Nanobody substitutions against CheD

The target is the probable chemoreceptor glutamine deamidase CheD from Desulfuromonadaceae: MTPLEQLPKIYLKPGELTINEHPAEVATVLGSCVAVTLYSPRHIVGAICHAMLPQGGKRGGFKYVDGALFHMLECFERLGISRDEIEAKLFGGSDMFPVLHPTKVNTVGRQNIAMAQQLLQEEGLVPRVADVGGRQGRKLIFYPHTGEVFLKRLKKTWRDG

The starting nanobody, numbered sequentially rather than by an antibody scheme: QVQLQESGGGLVQAGGSLRLSCAASGHTISSDDVGWFRQAPGKEREFVGAIFWVGGFTSYADSVKDRFTISRDNAKNTVYLEMNNLKPEDTAVYYCAALRLERDSEGEPTFKYYWGQGTQVTVSS

The two are predicted to dock like this:
Amino acid sequence: MTPLEQLPKIYLKPGELTINEHPAEVATVLGSCVAVTLYSPRHIVGAICHAMLPQGGKRGGFKYVDGALFHMLECFERLGISRDEIEAKLFGGSDMFPVLHPTKVNTVGRQNIAMAQQLLQEEGLVPRVADVGGRQGRKLIFYPHTGEVFLKRLKKTWRDG
Amino acid sequence: QVQLQESGGGLVQAGGSLRLSCAASGHTISSDDVGWFRQAPGKEREFVGAIFWVGGFTSYADSVKDRFTISRDNAKNTVYLEMNNLKPEDTAVYYCAALRLERDSEGEPTFKYYWGQGTQVTVSS
Repeated sequence: MTPLEQLPKIYLKPGELTINEHPAEVATVLGSCVAVTLYSPRHIVGAICHAMLPQGGKRGGFKYVDGALFHMLECFERLGISRDEIEAKLFGGSDMFPVLHPTKVNTVGRQNIAMAQQLLQEEGLVPRVADVGGRQGRKLIFYPHTGEVFLKRLKKTWRDG
Repeated sequence: QVQLQESGGGLVQAGGSLRLSCAASGHTISSDDVGWFRQAPGKEREFVGAIFWVGGFTSYADSVKDRFTISRDNAKNTVYLEMNNLKPEDTAVYYCAALRLERDSEGEPTFKYYWGQGTQVTVSS
């Protein structure tokens, strides 16, 4: 294989998003943060965000679920992509600190999941895949040209430092 | 060589207040999520609350909600636990923990937890 046949590799940092009209491999690591992927199979365009907090309003930017999602949807609109052709997926939102009574703590991970699910529903998008919650971090690899997401649960260590 | 050191513990009467500090060295704590935990004799270590590096977002266990406040001073590389209206059942060793994303020996991402050594809080009736 030649270098021209290899996919560009993008690492998506917390608070970032990317919209790709060309083949790529996008990797990101989630703890309590969430990733939303949007994919148009008709236009071959994929987007992914890495949001850290649930809501920041119009000026909050991409570290917030609302800011990131609305930006990606706005970009899809400008590309002529209608809502009914978008495939959405949702990942992340782990409880990275252990809790004895999960129902007695409204963790940031759970708030991120709830906000993402609420906003997707309000925009008429039902996630095809929702792999959320738990106590393990996740590594994702997203291919914006196929919409595929590969997921690995990460080890964690409870050792004194 | 991330190191965390708690301080500010001691003996206090019920209804009193204390402020604990979690000072970091070897790393800038402003990019970490930091949790507070406590462990009473013969009991499991339990979650008290956490502060997240973005936006100063906090969460608390129900048993301490509205009495305890977590804050961060990035200039001092320190996270605080302000404890008010203390009760005898708050008696415990209090630990802070920082959560960091690091790479293992194979270059794979892994979440690591760094714990302080603890500070004793004793609330007398």

All structures and binding changes here are computed predictions, not laboratory measurements.

1. Q: How does Val54Met/Ser59His/Leu99Gln/Thr110Met compare with the starting nanobody? A: Computed binding goes down sharply. In CDR2, Met54 loses target Leu53, although His59 gains a hydrogen bond to target Gln111. In CDR3, polar Gln99 loses target Phe97, and Met110 gives up a hydrogen bond to the backbone of target Lys155. Binder Phe47 also leaves target Phe97, so poorer hydrophobic packing may contribute.

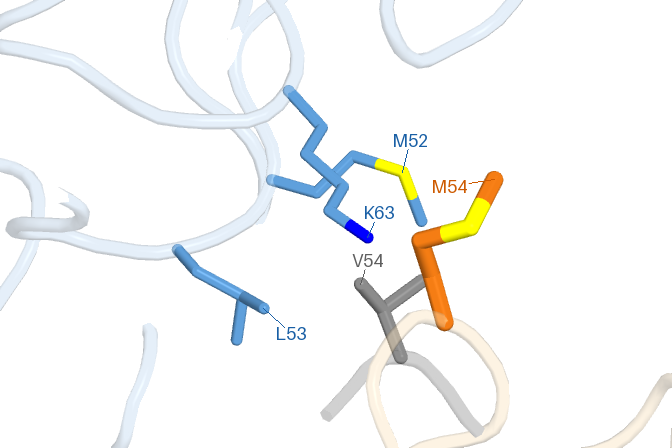
Val54Met near target Met52, Leu53 and Lys63, with the old side chain gray, the new one orange and target residues blue. The close-ups each come from a single predicted structure, whose polar contacts are dashed; the text goes by what most predictions agree on, which may be fewer bonds.

2. Q: What does Leu101Glu do in CDR3 of the starting nanobody? A: The design ranks lower. Leu101 rests against target Val29, whereas Glu101 hydrogen-bonds to target Tyr11 instead. Binder Pro109 and Thr110 lose contacts too, suggesting that the leucine helps seat the loop.

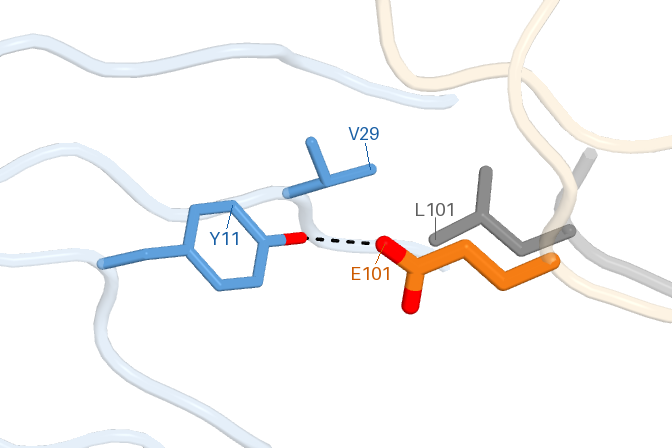
Leu101Glu with target Tyr11 and Val29.

3. Q: How does the starting nanobody respond to Leu99Asp/Pro109Ser/Phe111Leu/Tyr114Phe in CDR3? A: Predicted binding is greatly reduced, and the complex cannot be modelled reliably. Originally, Leu99 touches target Met96 and Phe97, while Pro109 and Phe111 cover target Val29 and Leu154. Charged or smaller replacements plausibly suit these nonpolar surfaces poorly.

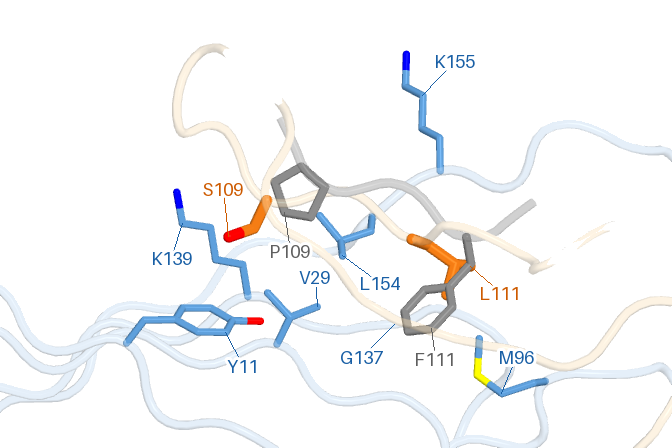
Phe111Leu and Pro109Ser with target residues including Val29, Met96 and Leu154.

4. Q: What follows from Val54Ile/Ser59Trp/Glu108Asn/Phe111Tyr in the starting nanobody? A: It underperforms in silico. Trp59 reaches target Thr107 and Val108, and Tyr111 adds a hydrogen bond to the backbone of target Gly31. However, Ile54 loses target Leu53 and Lys63, and neutral Asn108 forfeits salt bridges to target Lys139 and Lys152. The losses apparently outweigh the gains.

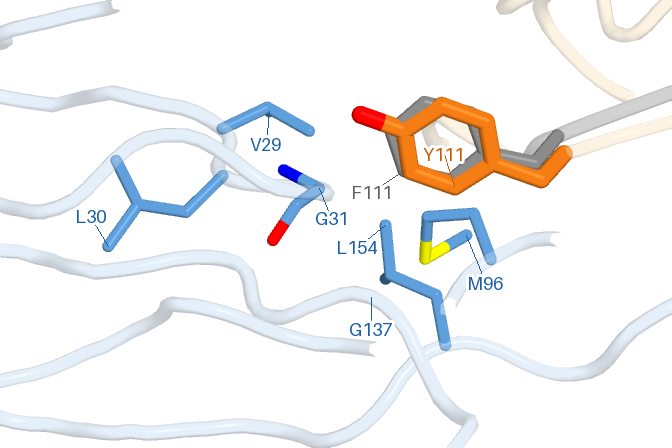
Phe111Tyr with target residues including Val29, Gly31 and Met96.

5. Q: Where does Gly35Leu/Ala50Met/Phe57Trp/Phe111Ala rank against the starting nanobody? A: Far lower, with no dependable binding arrangement. Binder Gly35 and Ala50 lie beside target Phe97, where larger side chains may crowd the ring. Trp57 enlarges a residue lying against target Leu53 and Val108, while Ala111 removes the ring that covers target Gly31 and Met96.

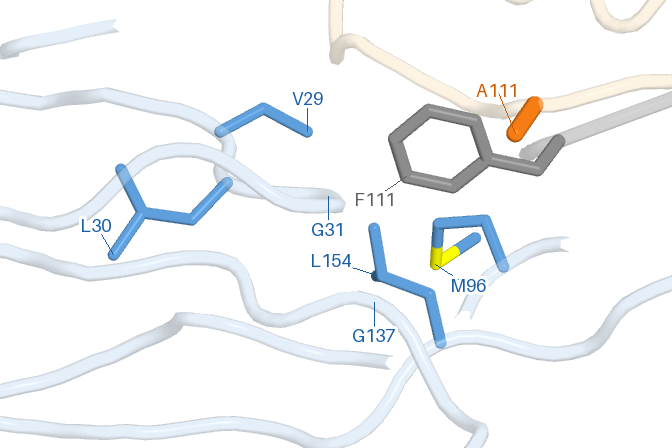
Phe111Ala laid onto the earlier design's pose, with target residues including Gly31, Met96 and Leu154.

6. Q: How does the starting nanobody fare with Trp53Ser/Val54Ala/Gly55Asp/Phe111Trp? A: Computed binding goes up, making this the best design so far. Ser53 sheds most of the tryptophan's contact, but Ala54 still touches target Met52 and Leu53. Asp55 adds a salt bridge to target Lys63 and a hydrogen bond to target Tyr64. Trp111 covers target Gly31, Met96 and Leu154 and gains backbone pairing with target Lys155. Either new interaction could help, but neither is tested alone.

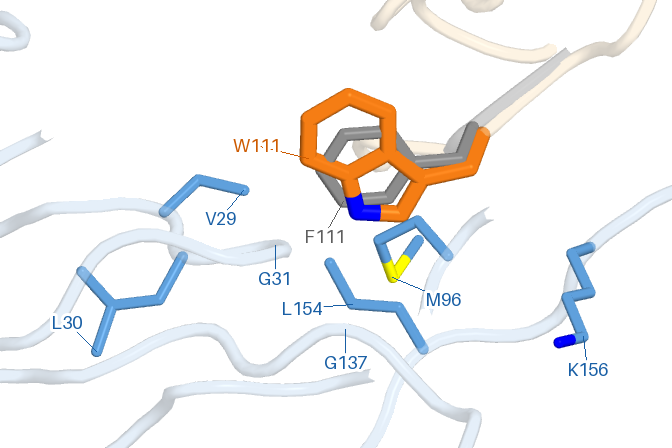
Phe111Trp with target residues including Gly31, Met96 and Leu154.

7. Q: What happens when design 6 receives Asp33Asn/Ala54Leu/Asp55His/Phe57Met? A: It comes out far behind in the prediction, and its placement is uncertain. The substitutions alter Asp33 in CDR1, which touches target Phe97, remove the negative charge facing target Lys63, and reshape the packing on target Leu53. Their effects cannot be separated.

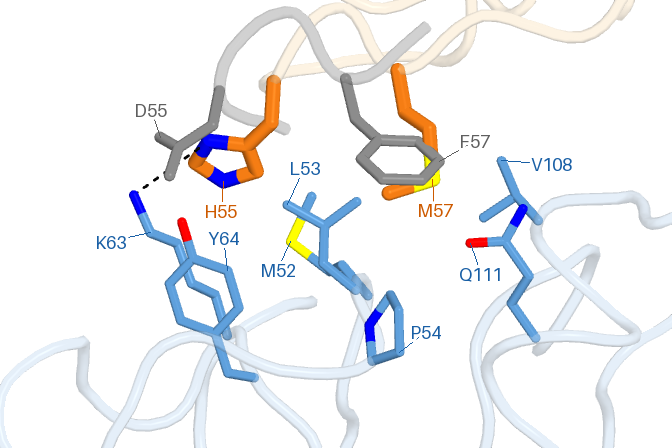
Asp55His and Phe57Met with target residues including Leu53, Lys63 and Val108.

8. Q: What does Ser59Thr do in CDR2 of design 6? A: Predicted binding is improved, and this becomes the best design so far. Serine grazes target residues 105 to 107, while threonine grazes target Asn106, Val108 and Gln111. Binder Glu46 gains contact with target Leu100. The extra methyl may improve the fit, but these light contacts do not clearly explain the gain.

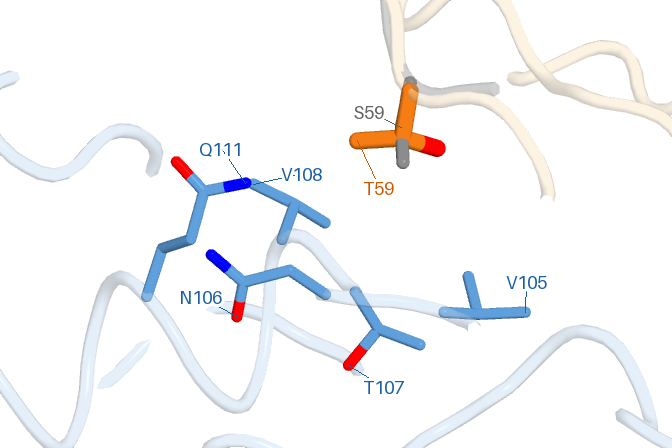
Ser59Thr with target Val105, Asn106, Thr107, Val108 and Gln111.

9. Q: How does Asp55Phe/Arg103Tyr/Glu108Asp/Tyr114Phe affect design 8? A: Computed binding drops steeply. Phe55 still touches target Lys63 but forms neither the salt bridge nor the hydrogen bond to target Tyr64. The shorter Asp108 loses its light contact with target Lys139 and Lys152. Tyr103 reaches target Tyr11 and Phe114 reaches target Arg159, apparently without compensating.

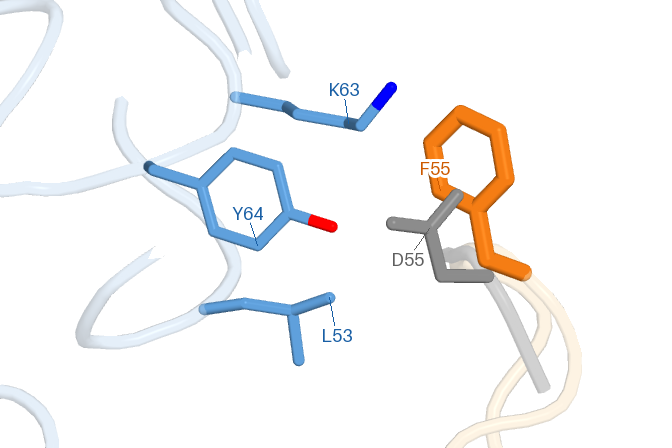
Asp55Phe with target Leu53, Lys63 and Tyr64.

10. Q: What is the result of Gly35Phe/Ser53Tyr/Phe57Val/Leu101Thr in design 8? A: It ranks much lower, and no trustworthy complex emerges. Phe35 may crowd target Phe97, and Tyr53 adds bulk near target Met52. Val57 and Thr101 shrink side chains that cover target Leu53 and Val29, respectively, possibly leaving gaps.

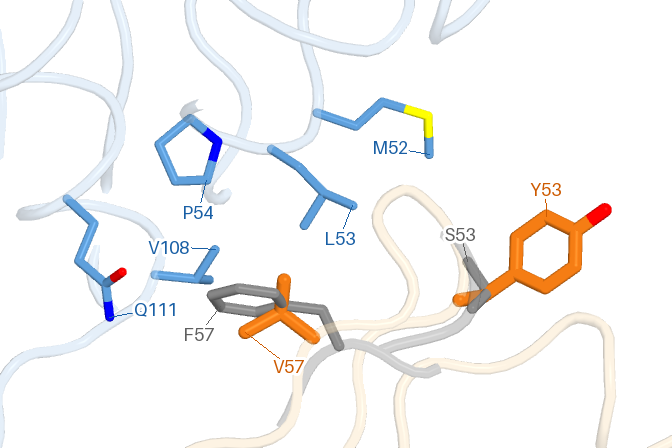
Phe57Val and Ser53Tyr laid onto the earlier design's pose, with target residues including Met52, Leu53 and Val108.

11. Q: How does design 8 fare with Asp33Trp/Ala50Met/Ala97Met/Tyr113Val? A: It underperforms badly in silico, leaving its docking unresolved. Binder positions 33, 50 and 97 all border target Phe97, so enlarging them together plausibly leaves that ring too little room. Val113 also removes the tyrosine that hydrogen-bonds to the backbone of target Met96.

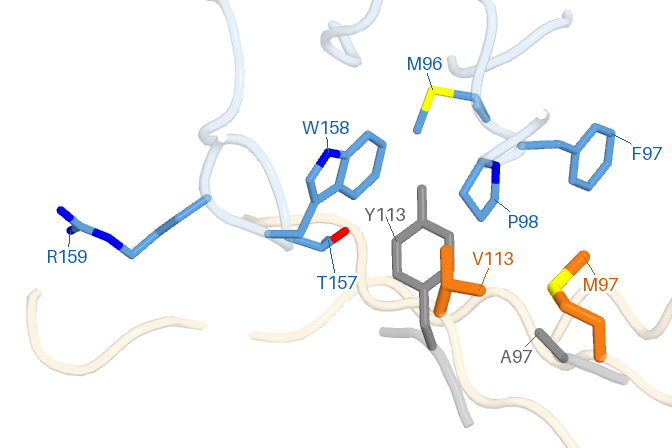
Tyr113Val and Ala97Met with target residues including Met96, Phe97 and Trp158.

12. Q: What does Asp55Arg/Thr59Val/Leu99Ile/Tyr113Leu do to design 8? A: Predicted binding is essentially unchanged, so design 8 stays. Arg55 puts a positive charge beside target Lys63, and Leu113 loses the hydrogen bond to target Met96. Meanwhile Val59 touches target Val105, Leu113 reaches target Pro98, and Ile99 adds target Trp158 while keeping Met96 and Phe97. New packing may offset the lost polar interactions, so the salt bridge appears dispensable in this combination.

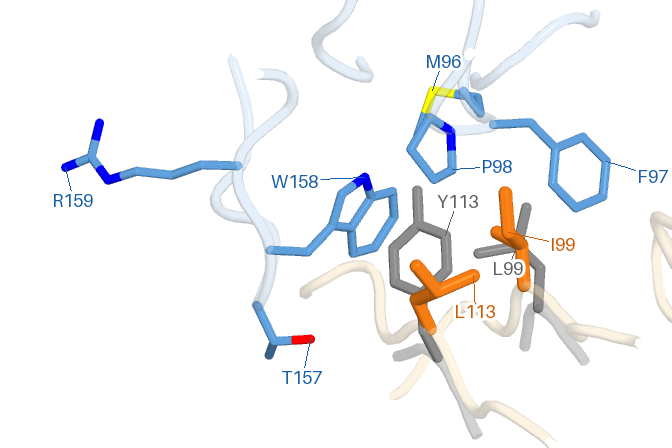
Tyr113Leu and Leu99Ile with target residues including Met96, Phe97 and Trp158.

13. Q: Where does Asp33Arg/Phe52Trp/Ser53Gly/Tyr113Val place against design 8? A: It comes out far behind in the prediction. Val113 pairs its backbone with target Thr157 and Arg159, Trp52 adds target Ser32, and Gly53 makes no lasting contact. Arg33 still touches target Phe97, but binder Phe47 and Ala50 lose it, suggesting that the pocket around this ring is disturbed.

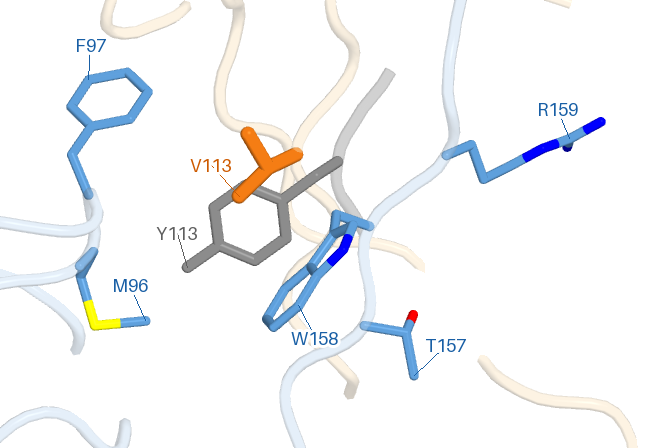
Tyr113Val with target Met96, Phe97, Thr157, Trp158 and Arg159.

14. Q: What follows from Asp33Ser/Phe52Tyr/Phe57Leu/Tyr114Phe in design 8? A: Computed binding goes down markedly. Ser33 and Leu57 keep their predecessors' partners, while Tyr52 adds target Phe97 and Phe114 adds target Arg159. Binder Ala54 loses target Met52 and Leu53, hinting at a CDR2 shift, though the contacts explain little of so large a fall.

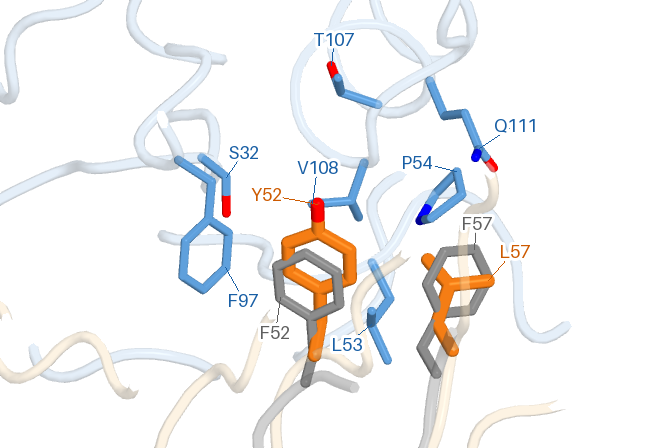
Phe57Leu and Phe52Tyr with target residues including Leu53, Phe97 and Val108.

15. Q: How does Asp32Phe/Phe52Leu/Ala54Val/Tyr113Val compare with design 8? A: It outperforms design 8 in silico and becomes the best design so far. Binder position 32 has no stable contact before or after. Leu52 keeps target Val108, and Val54 keeps target Met52 and Leu53. Val113 trades its predecessor's contacts for packing on target Lys156 and backbone hydrogen bonds with Thr157 and Arg159 in the same strand. This pairing may help, but it also appears in design 13, so it is not sufficient by itself.

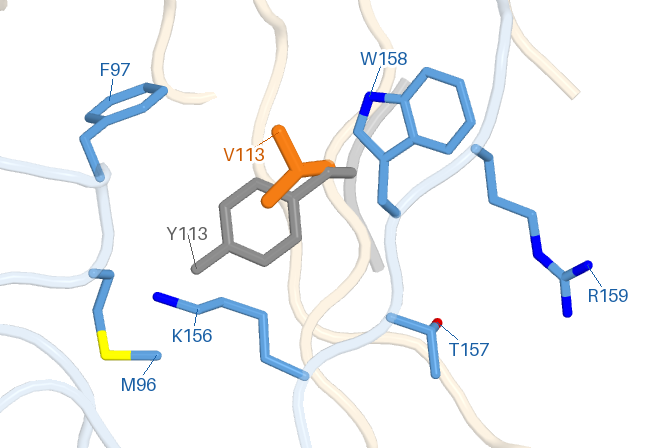
Tyr113Val with target residues including Lys156, Thr157 and Arg159.

16. Q: What does Thr110Asn do in CDR3 of design 15? A: The ranking holds about level, and design 15 stays. Threonine lies against target Lys155, whereas the asparagine hydrogen-bonds to target Thr157. The exchange appears roughly even.

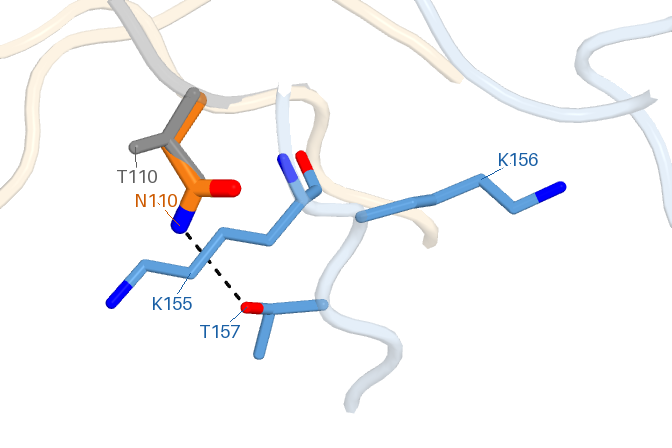
Thr110Asn with target Lys155, Lys156 and Thr157.

17. Q: What does Asp33Gly do in CDR1 of design 15? A: Predicted binding is strongly reduced. Aspartate sits against target Phe97, which glycine only brushes. Lost packing or a more flexible loop could be responsible. Designs carrying Asn, Trp, Arg or Ser here also rank far lower, albeit with other substitutions, so aspartate may have a role beyond filling space.

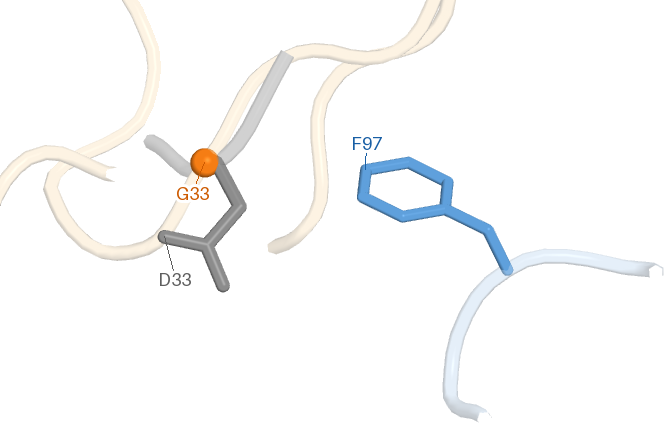
Asp33Gly with target Phe97.

18. Q: What does Phe57Tyr do in CDR2 of design 15? A: Computed binding stays about the same, and design 15 is retained. Both rings contact target Leu53, Pro54, Val108 and Gln111. Tyrosine adds a hydrogen bond to that glutamine, which may merely replace bonds to water.

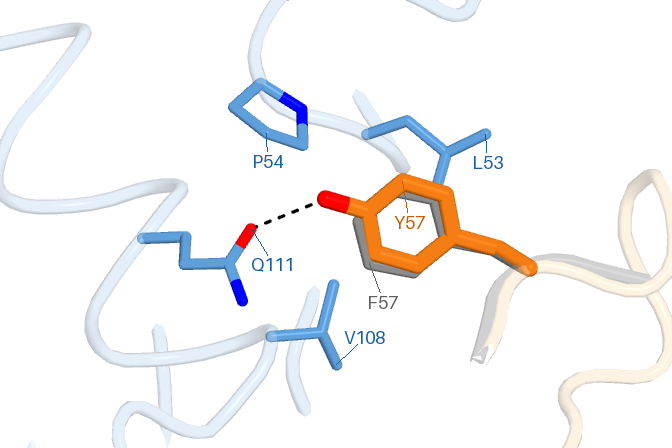
Phe57Tyr with target Leu53, Pro54, Val108 and Gln111.

The best overall is design 15, which ranks far higher than the start and has a confidently predicted interface. It carries Asp32Phe/Phe52Leu/Trp53Ser/Gly55Asp/Ser59Thr/Phe111Trp/Tyr113Val, with position 54 back to valine.

Its sequence is: QVQLQESGGGLVQAGGSLRLSCAASGHTISSFDVGWFRQAPGKEREFVGAILSVDGFTTYADSVKDRFTISRDNAKNTVYLEMNNLKPEDTAVYYCAALRLERDSEGEPTWKVYWGQGTQVTVSS

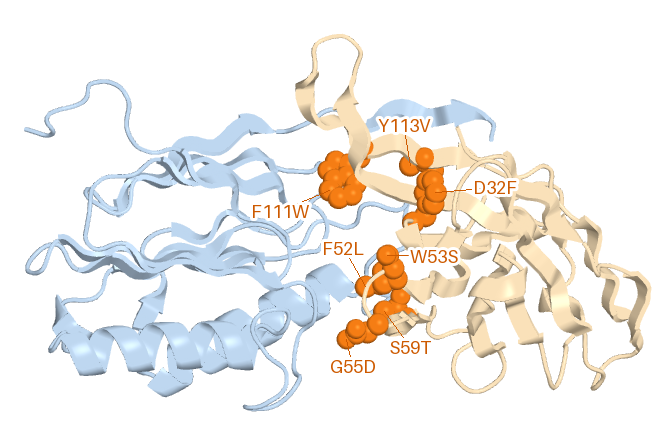
The whole final complex, with the target pale blue, the binder pale orange and side chains that differ from the start as orange spheres.

The predictions favor a binder that encloses target Phe97 with Asp33, framework Phe37 and Phe47, a small Ala50 and an aliphatic residue at 99. In CDR3, they favor Leu101 against target Val29 and a large aromatic at 111, tryptophan in the best design, over target Gly31 and Met96. Trp111 and Val113 also pair their backbones with the target segment from Lys155 to Arg159, and binder position 110 accepts threonine or asparagine.

In CDR2, the predictions favor compact nonpolar residues at 54 against target Met52 and Leu53, phenylalanine or tyrosine at 57 across target Leu53 and Val108, and threonine over serine at 59. Binder Asp55, Asp104 and Glu108 complement target Lys63, Lys155 and Lys152, respectively, though their individual worth is untested.

The predictions argue against replacing binder Asp33 or putting glutamate at 101. Less certainly, because these substitutions come in groups, they disfavor bulk at binder positions 35 and 50, polar residues at 99, and smaller side chains at 57 or 111.